Interviewer: The target is a Rap1a immunity protein domain-containing protein from Agrobacterium vitis.

Target sequence: MRLFFFVVLTALTGTPASALTSAELLQSDQNYARGYLWGALNSYLLLVSPEANGDNEKARASRLKCLQNAKINDRIFHQAVIGYINLNPRALTEDAVGPMIRTLIEICER

Starting nanobody binder, numbered sequentially: QVQLQESGGGLVQPGGSLRLSCAASGTKLGTYRVGWYRQAPGKERELVASIFRGGLTIYAESVEGRFTISRDNVKNTLYLQMNSLKPEDTAMYYCRDDDDTSWGQGTQVTVSS

Here is the predicted structure of the unmutated complex.
């Protein structure tokens, strides 16, 4: 009981030391993986460079509209990213954000 | 212009399986996004599954793990393998090429004891 409690606390207070690899994402808790990917996606979509107000803003709006029109939620996006990694096994050693971005491109770009 | 014809629907018991086919003619199926939708009486038409270029697939949560979408470019045909069917899967099933271009006529799937 005390060891189990200590492990739970350590997981909750884990350090944000390095980016999660695709392999680590696949081995992680499903709810954590969904939250990680959804948070990373929303941060990626919301980032604005001061020098890129025009073209980057249009690209971001287009991708957001694509996700809304396709009715992509956190569960479907997680499913899609896992599917992408399975189709592209070399992605296993990459940081998960790379395959995540390529999944977004696969869904939204003709 | 692609023309789409669904087949393979029918009456099946719960737990059963069906394989739907969507034969395309006129032109090849699009390479961007093709998919299956369904509409139960009194409900909105909903996404069941899509397949994108590169082979990526997505599924509605209600069918994930039970249904499999695939395509055969030689036969110009889209498939939906439906396993572990439930009464709530009862609907008219439609294939679609691209978001806004074409629908088929539909094939009825009825899951009943």
């Amino acid at each position: 009981m005390r060891l189990f409690f200590f492990v739970v606390l350590t997981a909750l207070t884990g350090t944000p030391a390095s980016a999660l690899t695709s392999a680590e994402l696949l081995q992680s808790d499903q709810n954590y993986a969904r939250g990680y990917l959804w948070g990373a996606l929303n941060s990626y979509l919301l980032l604005v460079s001061p020098e890129a107000n025009g073209d980057n803003e249009k690209a971001r709006a287009s991708r957001l509209k694509c996700l809304q029109n396709a009715k992509i939620n956190d569960r479907i996006f997680h499913q899609a990213v896992i599917g992408y990694i399975n189709l592209n096994p070399r992605a296993l050693t990459e940081d998960a954000v790379g395959p995540m971005i390529r999944t977004l491109i696969e869904i939204c770009e003709r | 212009q692609v023309q789409l014809q669904e087949s393979g629907g029918g009456l099946v018991q719960p737990g059963g399986s069906l394989r739907l086919s969507c034969a395309a003619s006129g032109t090849k199926l699009g390479t961007y996004r093709v998919g299956w939708y369904r509409q139960a009486p009194g409900k909105e038409r909903e996404l069941v599954a899509s397949i994108f270029r590169g082979g990526l697939t997505i599924y509605a949560e209600s069918v994930e793990g039970r249904f499999t979408i695939s395509r055969d470019n030689v036969k110009n045909t889209l498939y939906l393998q439906m396993n572990s069917l439930k009464p709530e899967d009862t609907a008219m099933y439609y294939c679609r090429d691209d978001d806004d271009t074409s629908w088929g006529q539909g094939t009825q799937v009825t899951v009943s004891s």

Designer: All structures and outcomes here are computed predictions, not assay measurements.

Interviewer: Could arginine 33 to tyrosine, in the binder's CDR1, cost it some grip?

Designer: Arg33 only grazes the target's Ala70. Yes, the predicted grip loosens greatly. No reliable pose emerges, perhaps because a rigid ring fits poorly where a flexible chain does.

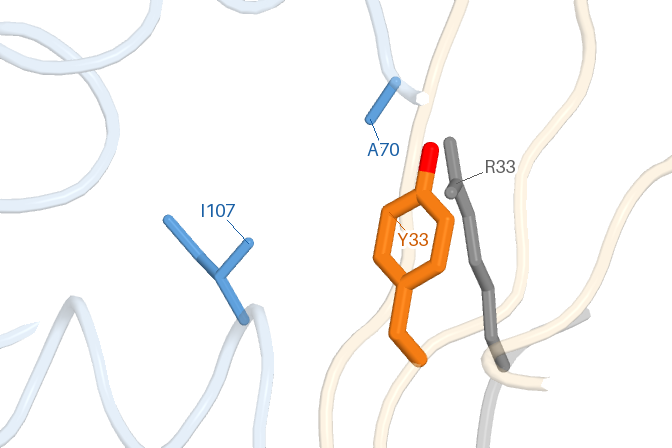
Arginine 33 to tyrosine near Ala70 and Ile107, with the old side chain gray, the new one orange and target residues blue. Throughout, dashed lines are the polar contacts of just the one model drawn; the text follows the consensus of the predictions, so the two can differ.

Interviewer: Is arginine 53 to leucine, in CDR2, an upgrade or a downgrade?

Designer: Arg53 hydrogen-bonds to the target's Glu109 backbone and rests against Arg110. It is a predicted downgrade. The binder docks differently, with Leu53 on the target's Leu46, so a hydrophobic residue here may encourage a competing pose.

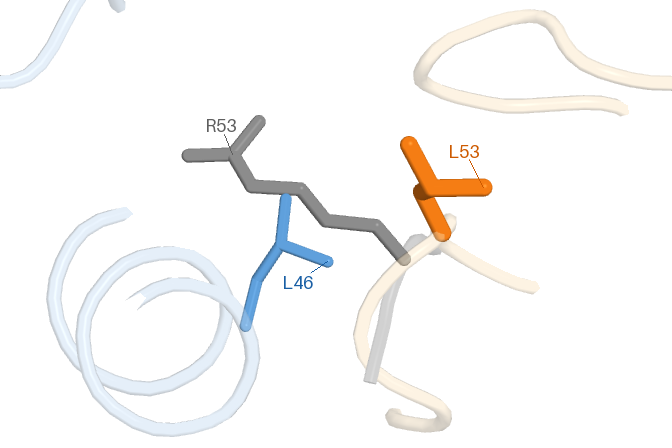
Arginine 53 to leucine near the target's Leu46, with the old binder superimposed on the new pose.

Interviewer: Is complex formation favored or disfavored by isoleucine 58 to valine?

Designer: Ile58, in CDR2, leans on the target's helical Ile76. Formation is favored in the model, making this candidate the current lead. Val58 touches Ile76, Gln79 and Ala80, while the binder's Tyr32 and Arg33 hydrogen-bond to the backbones of Cys108 and Ile107. Although binder Leu56 loses some packing, being one carbon smaller at 58 probably allows closer seating.

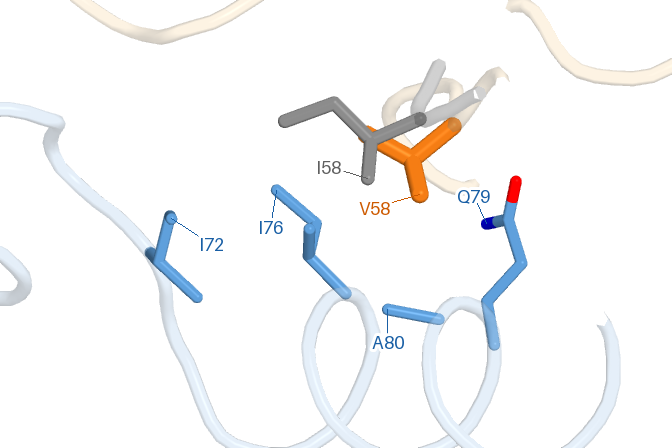
Isoleucine 58 to valine beside the target's Ile76, Gln79 and Ala80.

Interviewer: What happens to affinity with arginine 33 to tyrosine on this lead?

Designer: Arg33 now contacts the target's Ala70 and bonds to the Ile107 backbone. Predicted affinity falls steeply. Tyr33 keeps only Ala70, and the binder's Tyr32 and Arg53 lose their bonds to the target's backbone. The ring may push its neighbors out of place.

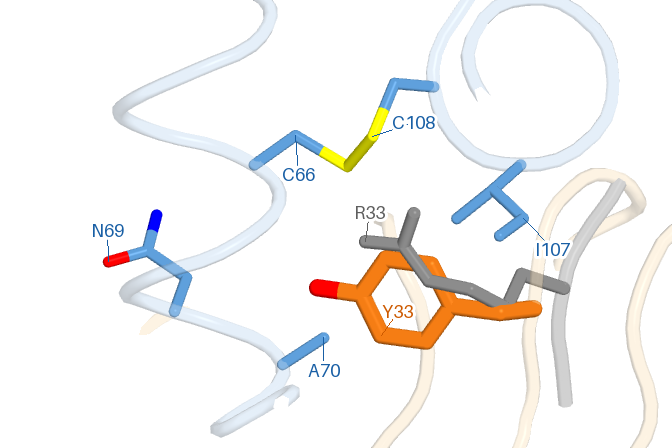
Arginine 33 to tyrosine near the target's Ala70, Ile107 and Cys108.

Interviewer: How does valine 58 to tyrosine look for binding?

Designer: Val58 nestles against the target's Ile76, Gln79 and Ala80. The outlook is poor: predicted binding deteriorates badly, with no convincing pose. An aromatic ring is probably too large to fit against this helix.

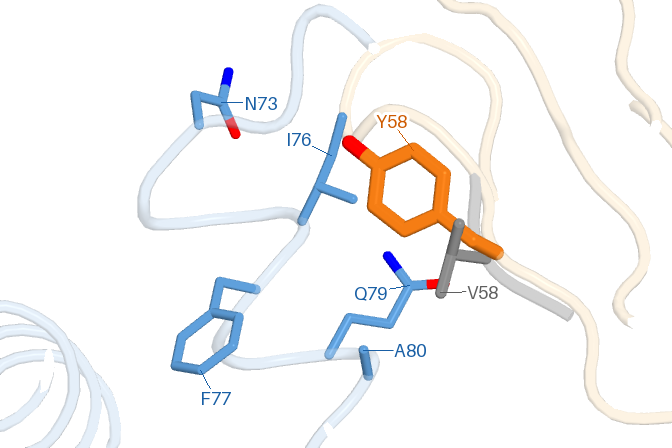
Valine 58 to tyrosine, overlaid on the lead's pose, near the target's Ile76, Gln79 and Ala80.

Interviewer: Could leucine 56 to glutamine, together with valine 58 to phenylalanine, cost some grip?

Designer: Leu56 covers the target's Ala80, Gly83 and Leu87, next to the patch under Val58. Yes, the modelled grip loosens drastically, and the docking becomes uncertain. Polarity on a hydrophobic surface or bulk at 58 could be responsible; this candidate cannot separate them.

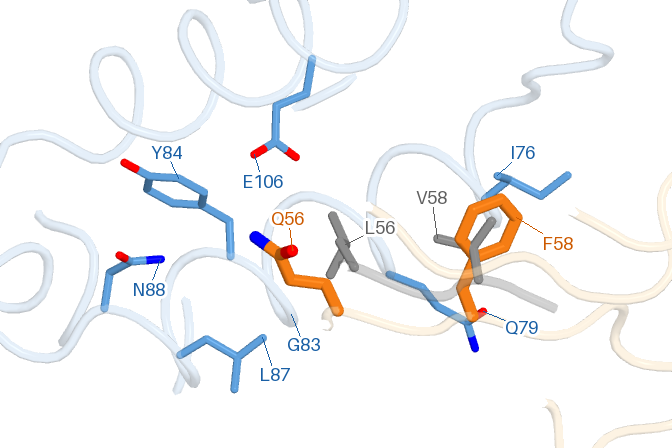
Leucine 56 to glutamine and valine 58 to phenylalanine near the target's Ile76, Gln79, Gly83 and Leu87.

Interviewer: Is leucine 56 to phenylalanine, plus tyrosine 59 to leucine, an upgrade or a downgrade?

Designer: Leu56 has that same patch, and Tyr59, also in CDR2, bonds through its backbone to the target's Gln79. The pair is a large predicted downgrade. Phe56 trades Leu87 for Tyr84, Thr103 and Glu106, while Leu59 keeps the Gln79 bond and adds one to Arg75. These contacts don't explain the loss, and neither mutation can be singled out.

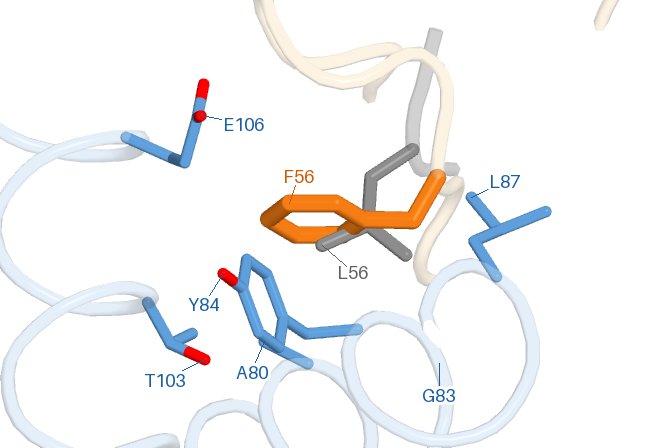
Leucine 56 to phenylalanine among the target's Ala80, Gly83, Tyr84, Leu87, Thr103 and Glu106.

Interviewer: Is complex formation favored or disfavored by valine 58 to histidine?

Designer: Val58 meets the target's Ile76, Gln79 and Ala80. Formation is predicted to be strongly disfavored, and no dependable pose appears. Histidine is smaller than tyrosine, but likely still too bulky and polar.

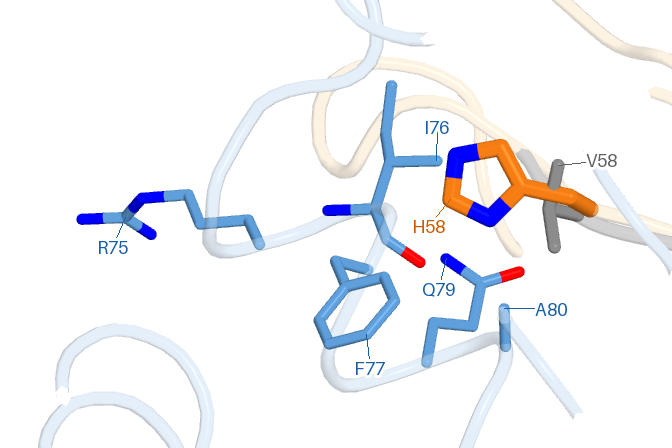
Valine 58 to histidine, overlaid on the lead's pose, near the target's Ile76, Gln79 and Ala80.

Interviewer: What happens to affinity with tyrosine 59 to isoleucine alone?

Designer: Tyr59 contributes its backbone bond to the target's Gln79. Computed affinity falls sharply. That bond survives, though the binder's Phe52 loses touch with the target's Ile72. The contacts explain little; the tyrosine ring may help hold CDR2 in shape.

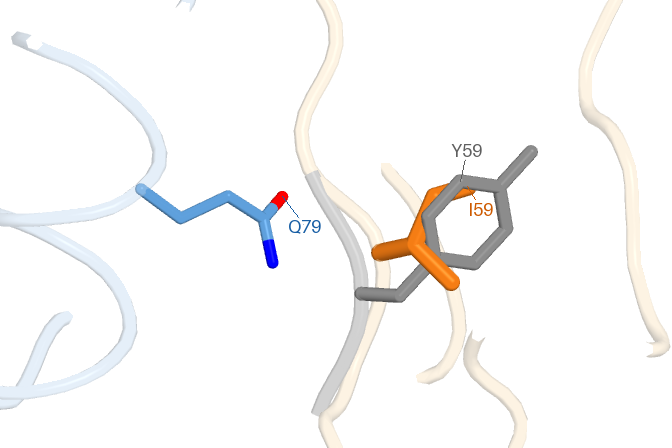
Tyrosine 59 to isoleucine beside the target's Gln79.

Interviewer: How does arginine 53 to glutamate look for binding?

Designer: Arg53 lies against the target's Glu106 and bonds to the Glu109 backbone. The result is unremarkable, with predicted binding about unchanged, so the lead stays. Glu53 just brushes Glu106, but the binder's Asp97 gains a salt bridge to Arg110, which may compensate. Given the leucine result, polarity seems more important here than positive charge.

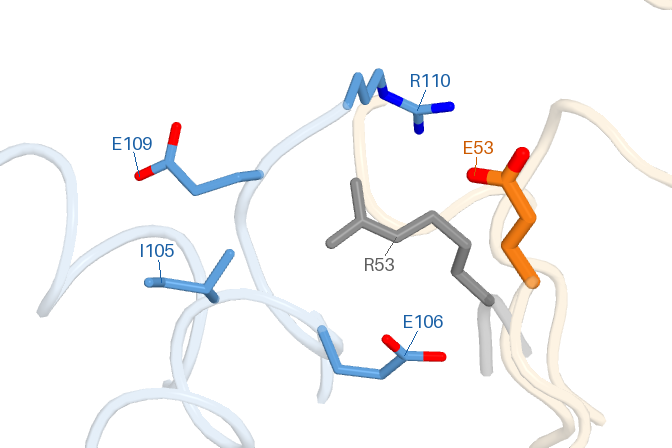
Arginine 53 to glutamate near the target's Glu106, Glu109 and Arg110.

Interviewer: Could phenylalanine 52 to tyrosine cost some grip?

Designer: Phe52, in CDR2, touches the target's Ile72 and Ile107. Yes, the predicted grip loosens. Tyr52 retains only Ile107, and binder Val58 slips off Gln79. The added hydroxyl probably sits badly among hydrophobic side chains.

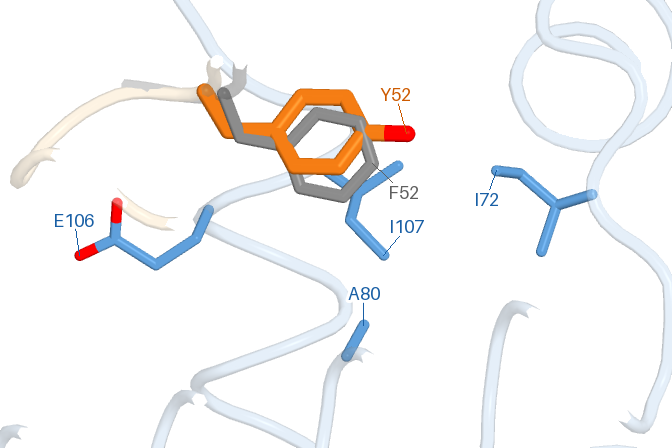
Phenylalanine 52 to tyrosine near the target's Ile72, Ala80 and Ile107.

Interviewer: Is arginine 33 to isoleucine an upgrade or a downgrade?

Designer: Arg33 has its contact with the target's Ala70 and its bond to the Ile107 backbone. Neither; the model sees a sideways move, and the lead stays. Ile33 lies against Ile107 without that bond. This suggests the trouble with tyrosine is its ring, rather than the loss of arginine.

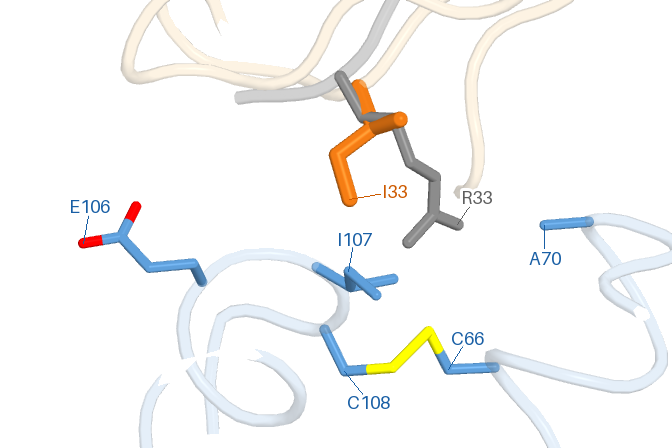
Arginine 33 to isoleucine near the target's Ala70, Ile107 and Cys108.

Interviewer: Is complex formation favored or disfavored by arginine 96 to glutamate?

Designer: Arg96, in CDR3, makes only glancing contact with the target's Asn69. Formation is heavily disfavored in the prediction, which finds no trustworthy pose. So slight a contact cannot explain that. Placing another negative charge beside the binder's Asp97, Asp98 and Asp99 might disturb the loop.

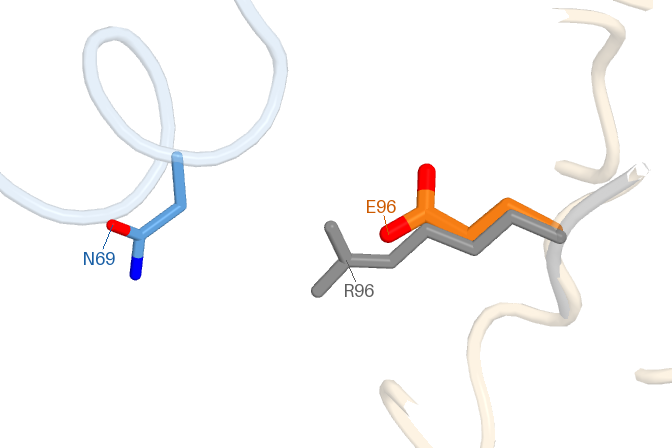
Arginine 96 to glutamate, overlaid on the lead's pose, near the target's Asn69.

Interviewer: What happens to affinity with valine 58 to serine?

Designer: Val58 fills the space by the target's Ile76, Gln79 and Ala80. Expected affinity falls a long way, without a credible pose. Smallness alone seems insufficient: serine lacks the branched hydrophobic surface that valine and isoleucine offer.

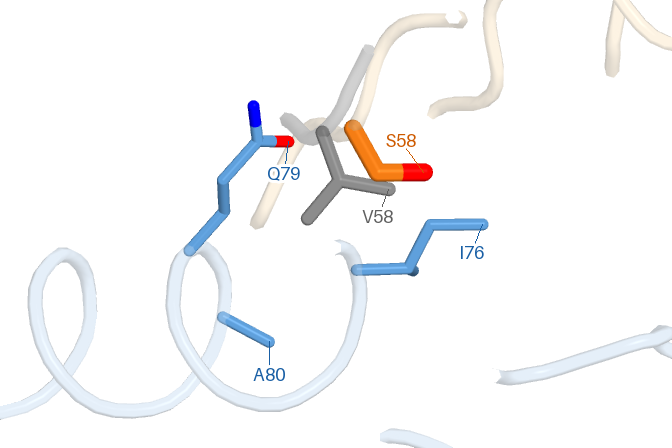
Valine 58 to serine beside the target's Ile76, Gln79 and Ala80.

Interviewer: How does lysine 28 to glutamate look for binding?

Designer: Lys28, in CDR1, has no lasting contact with the target. It looks promising: predicted binding improves, and this becomes the current lead. Glu28 makes no steady contact either, but binder Arg33 takes over from Tyr32 at the target's Cys108. The effect is presumably indirect, through loop shape or overall charge.

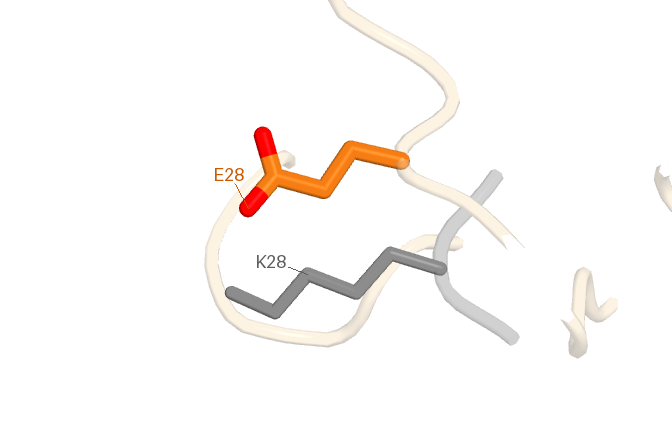
Lysine 28 to glutamate, with no target residue close enough to draw.

Interviewer: Could glycine 54 to arginine, together with aspartate 98 to glycine, cost some grip?

Designer: Gly54, in CDR2, bonds through its backbone to the target's Glu106, and Asp98, in CDR3, touches Ala70. No, the predicted grip tightens, and both mutations join the lead. Arg54 rests on Glu106, Gly98 has no regular contact, and binder Tyr32 regains Cys108 and Glu109. Positive charge near Glu106 could help, as could a less acidic CDR3, but neither mutation is tested alone.

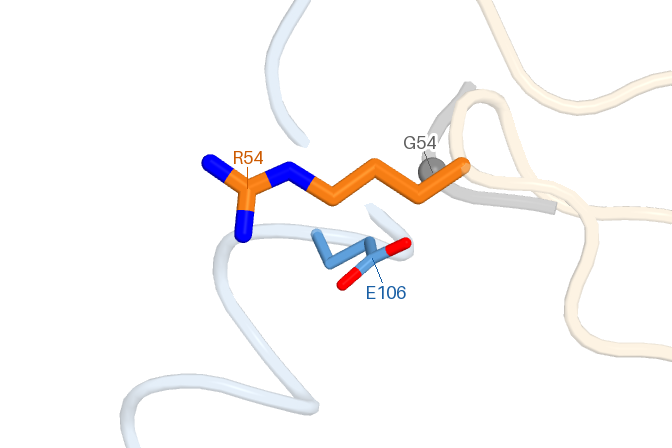
Glycine 54 to arginine beside the target's Glu106.

Interviewer: Is tyrosine 32 to asparagine an upgrade or a downgrade?

Designer: Tyr32, in CDR1, bonds to the target's Cys108 backbone and lies along Cys108, Glu109 and Arg110. The model calls it a downgrade. Asn32 makes only a hydrogen bond to Arg110, which probably cannot replace the ring's broad coverage.

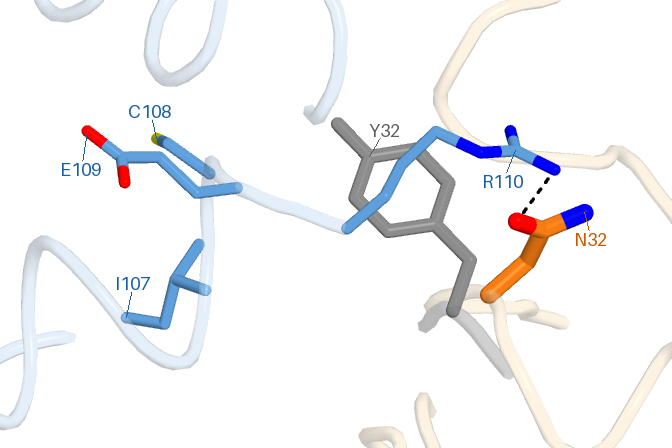
Tyrosine 32 to asparagine near the target's Cys108, Glu109 and Arg110.

Interviewer: Which design comes out best overall?

Designer: The one carrying isoleucine 58 to valine, lysine 28 to glutamate, glycine 54 to arginine and aspartate 98 to glycine. It is predicted to bind far better than the start, with a confidently modelled interface.

Its sequence is: QVQLQESGGGLVQPGGSLRLSCAASGTELGTYRVGWYRQAPGKERELVASIFRRGLTVYAESVEGRFTISRDNVKNTLYLQMNSLKPEDTAMYYCRDGDDTSWGQGTQVTVSS

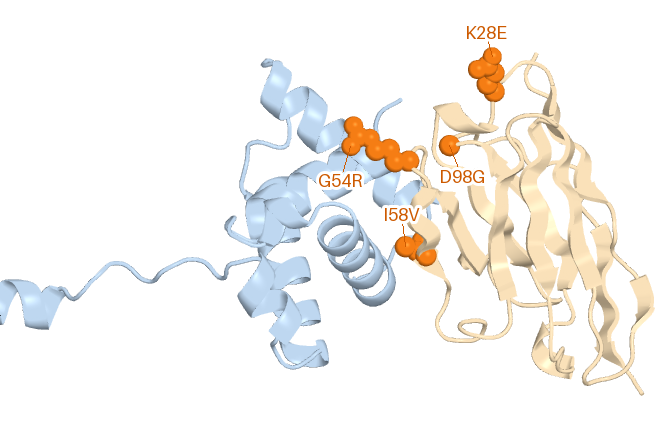
The final complex, with the target pale blue, the binder pale orange and side chains that differ from the start as orange spheres.

Interviewer: What does this target want from a binder?

Designer: The predictions favor a close hydrophobic fit from CDR2: a small, branched Val58 against the target's Ile76, Gln79 and Ala80, and Phe52 without a hydroxyl against Ala80 and Ile107. Leu56 covers Ala80, Gly83 and Leu87, though it is never changed alone.

At the target's C-terminal end, they favor a broad Tyr32, arginine or isoleucine at 33, and a polar residue at 53. The binder's framework adds salt bridges from Glu61 and Glu64 to the target's Arg75, and a bond from Tyr37 to the Ala70 backbone. Glu28 is favored from outside the interface, and Arg54 with Gly98 as a pair.

They disfavor rings or serine at 58, tyrosine at 33 or 52, leucine at 53 and asparagine at 32. They also argue for keeping Tyr59 and Arg96, whose side chains seem to matter more than their contacts suggest.